User: The target is hydrogenase 2 maturation protease, from bacteria.

Target sequence: MTSMLVAGVGNVFLGDDGFGVEVVRRLHERRTDAWPPNVRVIDYGIRGIDLYYTLLDGVDLAILVDATHRDGPPGTLYIVEPSTKNNNDGFEGDASPVLLSPHDLDPAKVLQAVQAMGGEVGRIVLIGCEPESLGTEDGQEGRMGLSAPVAVAVDKAVDTIETMIESMQAQTTSVNAGCVSQDHWRA

Starting minibinder: MSVKEMLEAFKKEFEEEYESDLKIMEKHGGKNPKLIELFKSFYEQQMELMEDFYNLVSDEDSEESWEMLDEIIENATRGFLFFNRVFLKLQAEQ

Model: All structures and binding changes here are computed, not measured, and reflect how a structure prediction model rates each variant's interface.

User: What does S20I/H28R/R78D do? Binder Ser20 grazes target Arg47 and Asp50, His28 rests on target Tyr53, and Arg78 has no steady contact.

Model: Computed binding goes up, and this design becomes the reference. In a shifted pose, Ile20 packs against Arg47 and Asp50, Arg28 stays on Tyr53, and Asp78 makes no contact. Isoleucine's extra bulk may help, though no mutation is tested alone.

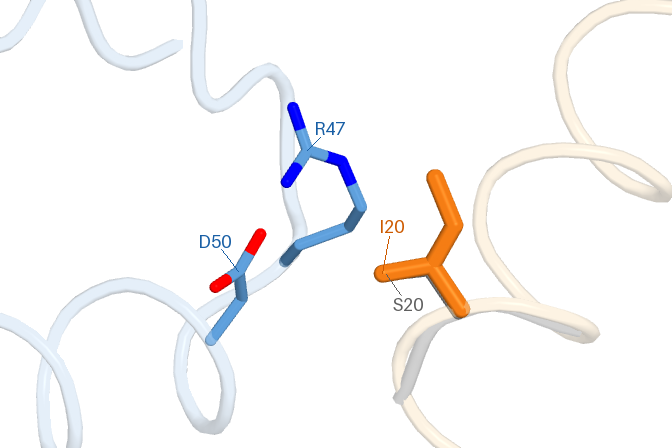
S20I beside target Arg47 and Asp50, with the old side chain gray, the new one orange and the target blue. The close-ups each come from a single predicted structure, whose polar contacts are dashed; the discussion ignores those that don't recur across predictions.

User: And R28Y/W66R/T77S? Arg28 lies on target Tyr53 and Trp66 on target Arg143, while Thr77 hydrogen-bonds to target Asn11 and touches Leu14 and Ile46.

Model: Predicted binding holds level, so the reference stays. The pose shifts, Tyr28 keeps Tyr53, and Arg66 loses Arg143. Ser77 retains only the hydrogen bond, suggesting that threonine's methyl group is dispensable.

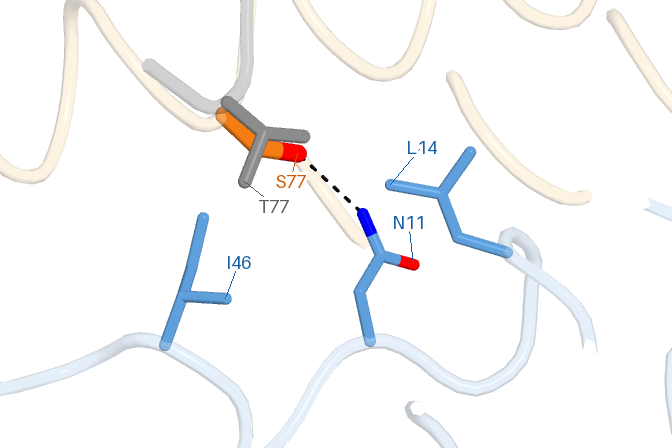
T77S with target Asn11, Leu14 and Ile46.

User: What about D21K/R28M/K89Q? Asp21 touches target Arg47 and Ile49 and hydrogen-bonds to the Asp50 backbone. Arg28 contacts target Tyr53, and Lys89 brushes target Asp94.

Model: This is expected to be a much weaker binder. The pose moves, and none of the new residues holds a contact. Lysine cannot accept a backbone hydrogen bond as aspartate does, which may contribute.

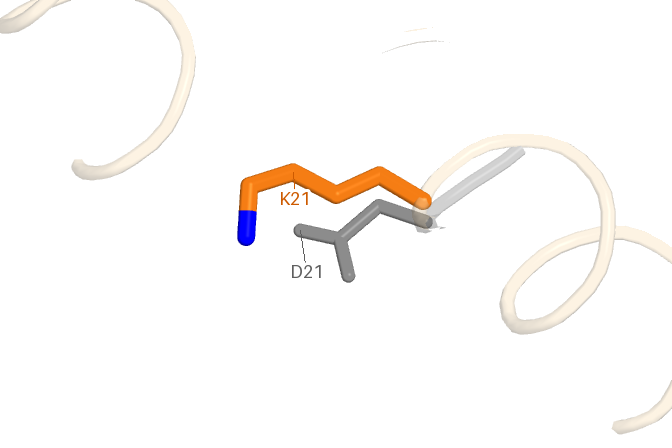
D21K, with the old binder laid onto the new pose.

User: F14A/A92L? Phe14 only just reaches target Ile46, and Ala92 target Met117.

Model: Computed binding goes down. Leu92 gains packing on target Ala113 and Met117 as the pose shifts, but Ala14 touches nothing. Losing the phenyl ring may cost more than leucine adds.

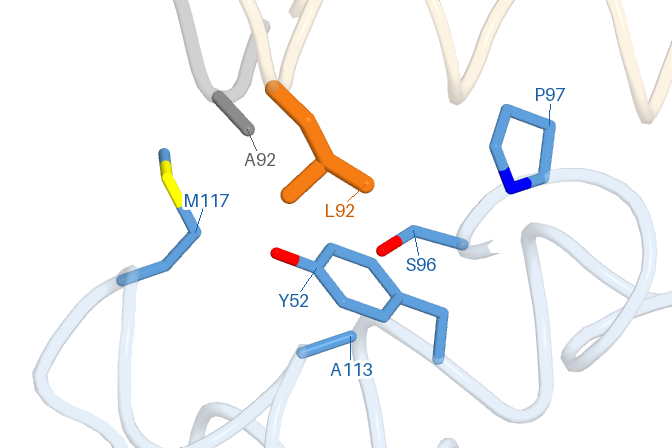
A92L near target Tyr52, Ala113 and Met117.

User: How does M6F/L88W fare? Met6 sits against target Phe13 and Met144, and Leu88 against target Tyr52.

Model: It is expected to be a stronger binder and becomes the reference. The pose adjusts, with Phe6 keeping only Phe13. Trp88 spans target Tyr52, Tyr53, Leu56, Ala113 and Met117 and hydrogen-bonds to the Ala113 backbone. Its broad ring and NH donor plausibly suit this hydrophobic patch, although Phe6 may share the credit.

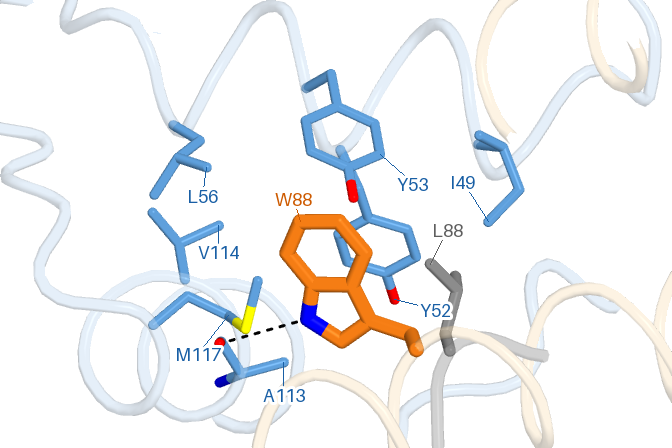
L88W among target Tyr52, Tyr53, Leu56, Ala113 and Met117.

User: F14L/E17M/E74M? Phe14 now packs on target Ile46, and Glu74 on target Leu14. Glu17 lies along target Ile46 and Arg47, bonding to the former's backbone and forming a salt bridge with the latter.

Model: There is no clear change in computed binding, and the reference stands. Leu14 of the binder grazes Ile46, Met17 keeps the packing without the polar bonds, and Met74 also reaches target Leu134. The salt bridge seems optional in this combination.

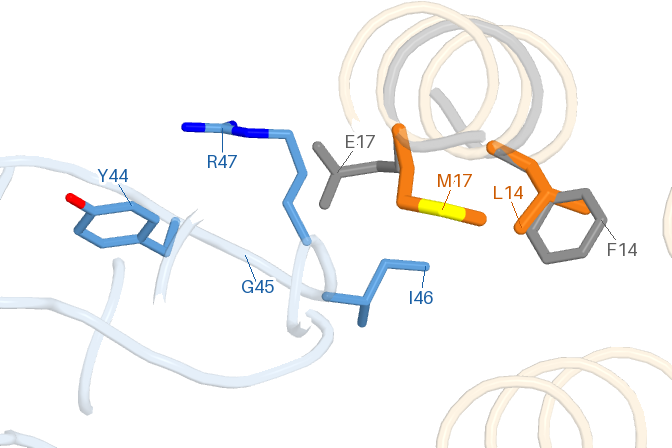
E17M and F14L by target Ile46 and Arg47.

User: M25P/R28Q? Met25 touches target Ile49, while Arg28 lies on target Tyr53 and now pairs with Asp57.

Model: Predicted binding falls sharply, and the model cannot place the binder reliably. Proline probably disrupts the first helix, and glutamine cannot form a salt bridge.

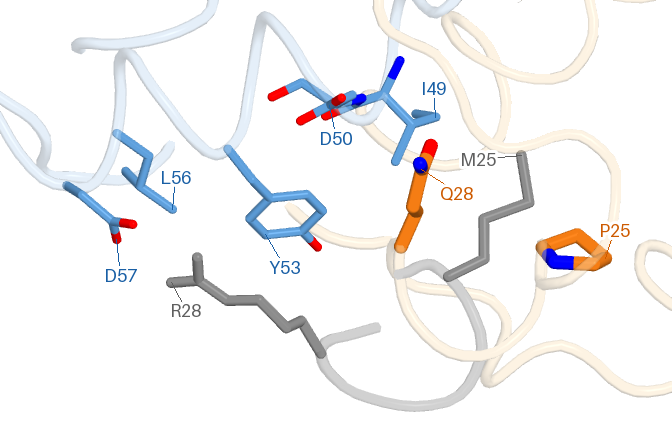
R28Q and M25P laid onto the earlier pose, near target Ile49, Tyr53 and Asp57.

User: What happens with A9F/R85E? Ala9 meets target Phe13, and Arg85 has no lasting contact.

Model: A far weaker binder is predicted. It docks differently, with Phe9 off the target and Glu85 hydrogen-bonded to target Tyr53. The contacts do not reveal which mutation is responsible.

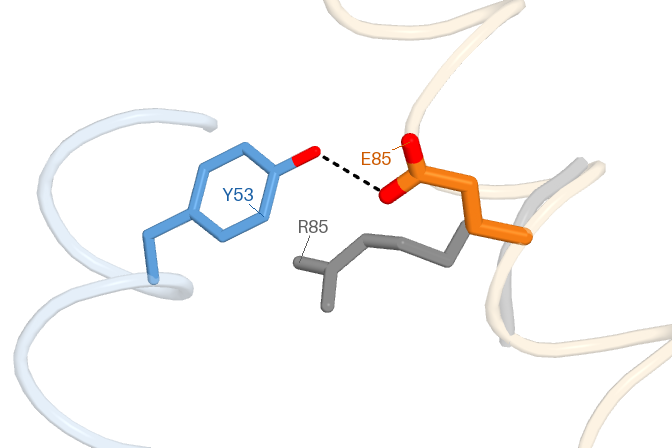
R85E and target Tyr53, with the old binder laid onto the new pose.

User: F6R/D21S/S62T? Phe6 packs on target Phe13. Asp21 now hydrogen-bonds to the backbone of target Gly48, Ile49 and Asp50, and Ser62 is a loop residue without steady contact.

Model: Computed binding drops steeply, and no dependable pose emerges. Serine is probably too short to replace that hydrogen-bond network, and Arg6 puts a charge where an aromatic ring sat.

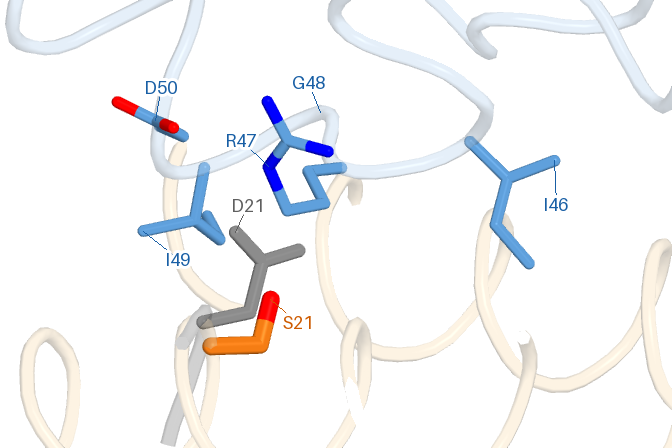
D21S laid onto the earlier pose, beside target Arg47, Gly48, Ile49 and Asp50.

User: F80M/F82Y/R85Q? Only Phe80 has a steady contact, with target Ile46.

Model: Expected binding is about the same, so these are not kept. Met80 still covers Ile46, Tyr82 stays clear, and Gln85 skims target Tyr52 and Pro102, though binder Asn84 loses its backbone hydrogen bonds. Position 80 apparently need not be aromatic.

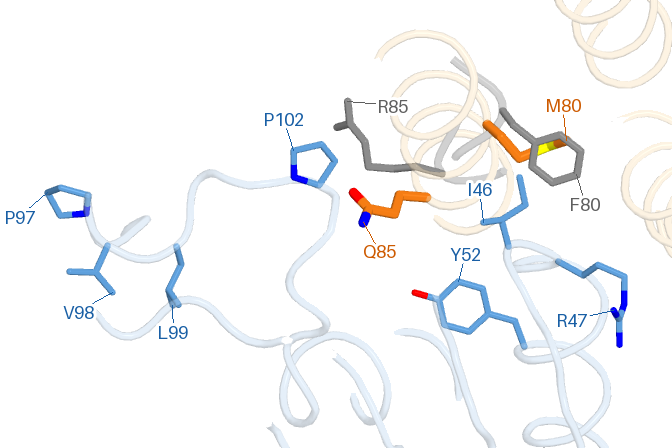
R85Q and F80M near target Ile46, Tyr52 and Pro102.

User: F10H/I20M/D70E? Phe10 rests on target Phe13, Ile20 on target Arg47 and Asp50, and Asp70 lightly touches target Leu14 and Gly135.

Model: Computed binding goes down a long way. The binder takes another pose, with all three positions out of contact. Polar histidine may be a poor partner for Phe13, but the cause is unresolved.

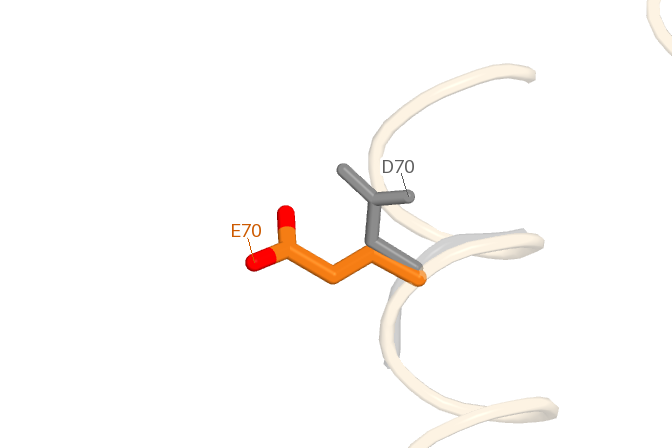
D70E, with the old binder laid onto the new pose.

User: E17R/N84D? Glu17 pairs with target Arg47, and Asn84 hydrogen-bonds to the backbone of target Gly48 and Ile49.

Model: The prediction is much weaker binding. Arg17 pairs with target Asp43 but sits close to Arg47, so repulsion is a likely cause. Asp84 keeps Ile49 and loses Gly48, and binder Asp21 loses its bond to target Asp50.

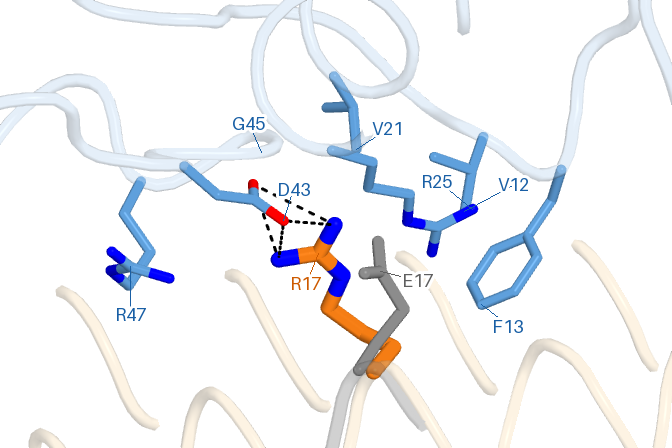
E17R near target Asp43 and Arg47, with the old binder laid onto the new pose.

User: And E13D/N84D? Glu13 lies against target Phe13, and Asn84 against target Gly48 and Ile49.

Model: Computed binding is essentially unchanged, and the reference remains. Asp13 keeps Phe13, and Asp84 bonds to both backbone positions. Since N84D is tolerated here, E17R probably accounts for the previous design's drop.

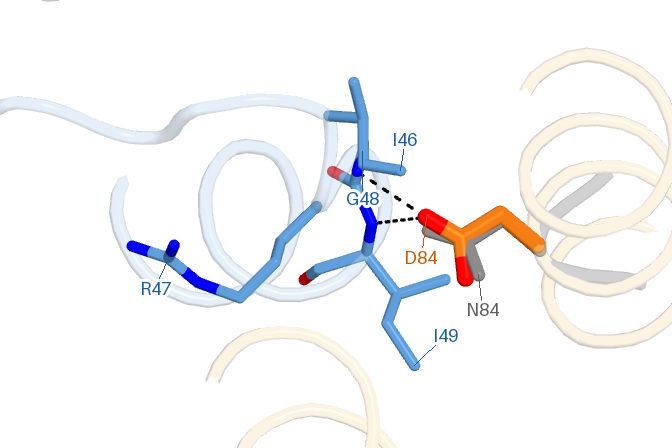
N84D beside target Gly48 and Ile49.

User: E13D/E17K/I73L? Glu13 touches target Phe13, Glu17 binds target Ile46 and Arg47, and Ile73 packs on target Phe13 and Leu14.

Model: This design is expected to be a weaker binder. Asp13 keeps its contact, Lys17 retains packing but no polar bonds, and Leu73 only brushes Phe13. Neutral methionine is tolerated at 17, so positive charge near Arg47 is suspect, as is the looser fit at 73.

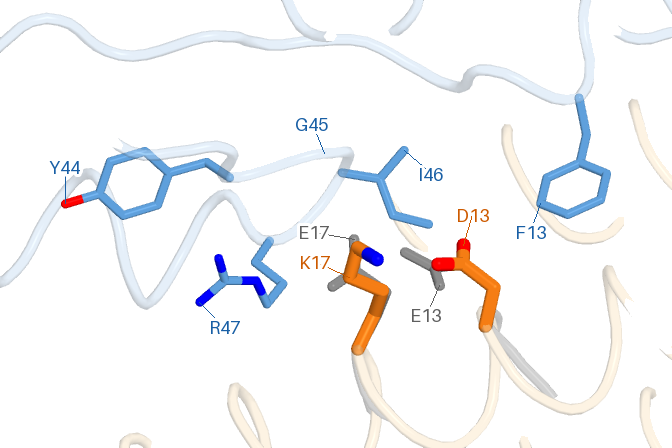
E17K and E13D near target Phe13, Ile46 and Arg47.

User: D21Q/D70E/F80I? Asp21 bonds to the target backbone from Gly48 to Asp50, Asp70 grazes target Leu14 and Gly135, and Phe80 covers target Ile46.

Model: Predicted binding declines greatly. The binder sits elsewhere, and none of the three makes steady contact. Glutamine can accept hydrogen bonds, but may be too long here and lacks aspartate's charge.

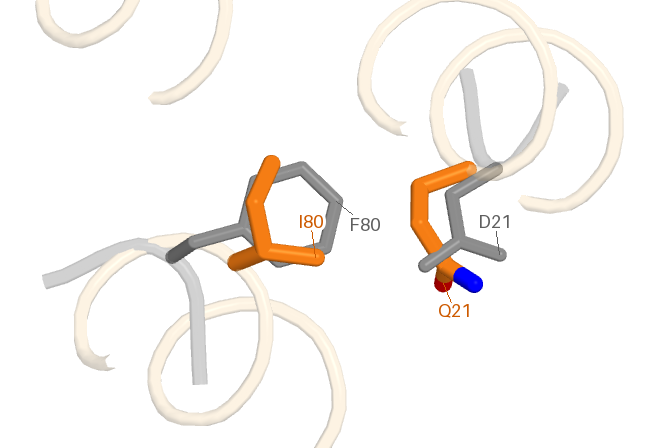
D21Q and F80I, with the old binder laid onto the new pose.

User: F10D/E13T/D21F? Phe10 and Glu13 both meet target Phe13, and Asp21 holds the target backbone at Gly48 to Asp50.

Model: A much weaker binder is expected, in a different pose where all three lose contact. The chemistry looks mismatched at both sites: a charge replaces a ring at 10, and a nonpolar ring replaces an acceptor at 21.

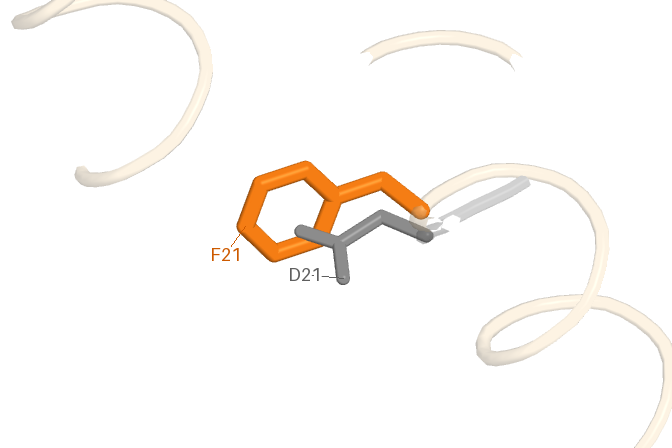
D21F, with the old binder laid onto the new pose.

User: A9R/E17D/G29E? Ala9 touches target Phe13, Glu17 pairs with target Arg47, and Gly29 just reaches target Tyr53.

Model: Computed binding stays comparable, leaving the reference in place. Arg9 packs on Phe13, and Glu29 makes no contact. Asp17 loses the backbone bond to target Ile46 but keeps the salt bridge, so a shorter acid seems acceptable.

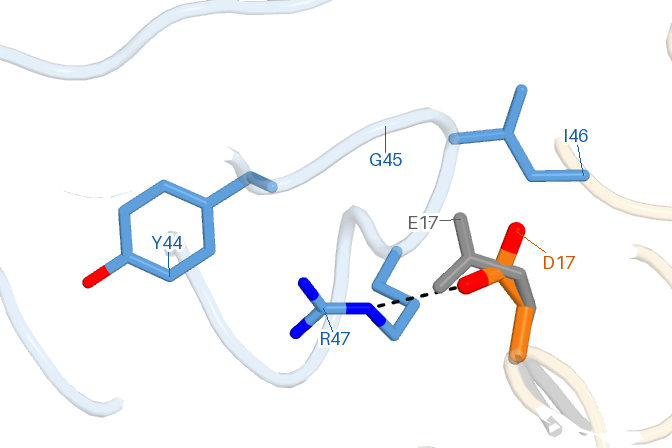
E17D beside target Ile46 and Arg47.

User: F10Y/I20Q/D21Y? Phe10 contacts target Phe13, Ile20 contacts target Arg47 and Asp50, and Asp21 bonds to the neighboring target backbone.

Model: Computed binding goes down heavily. The pose changes, and none of these residues stays in contact. Tyrosine is probably too bulky for aspartate's place, although the other mutations may also matter.

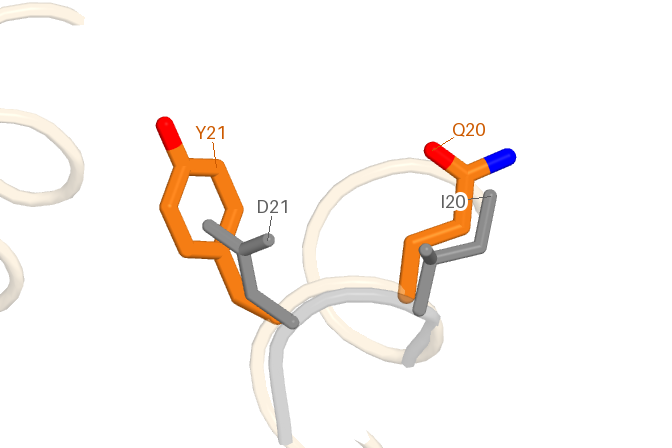
D21Y and I20Q, with the old binder laid onto the new pose.

User: Which design is best overall, and what does this target want?

Model: The best carries M6F/S20I/H28R/R78D/L88W. It is expected to be a stronger binder than the start, and its interface is confidently predicted.

Final sequence: MSVKEFLEAFKKEFEEEYEIDLKIMEKRGGKNPKLIELFKSFYEQQMELMEDFYNLVSDEDSEESWEMLDEIIENATDGFLFFNRVFWKLQAEQ

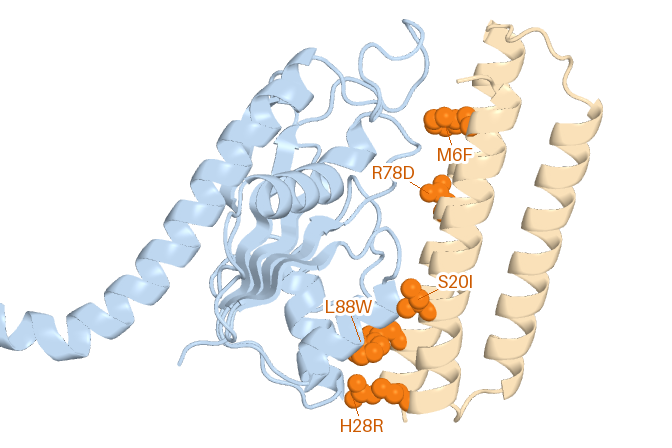
The final complex, with the target pale blue, the binder pale orange and the changed side chains as orange spheres.

The predictions favor a short acceptor, Asp21, against the target backbone at Gly48 to Asp50, supported by Asn or Asp at binder position 84. Every design replacing Asp21 has much weaker computed binding, though always alongside other mutations. Position 17 suits an acidic or neutral side chain beside target Arg47.

Around this polar center, they favor hydrophobic packing: Trp88 in the target patch around Tyr52 and Met117, Ile20 against target Arg47 and Asp50, Phe6, Phe10 and Ile73 around target Phe13, and Phe or Met at 80 on target Ile46. Arg or Tyr at 28 can cover target Tyr53.

The predictions argue against positive charge at 17, replacing Asp21 or Phe10, and proline within the first helix.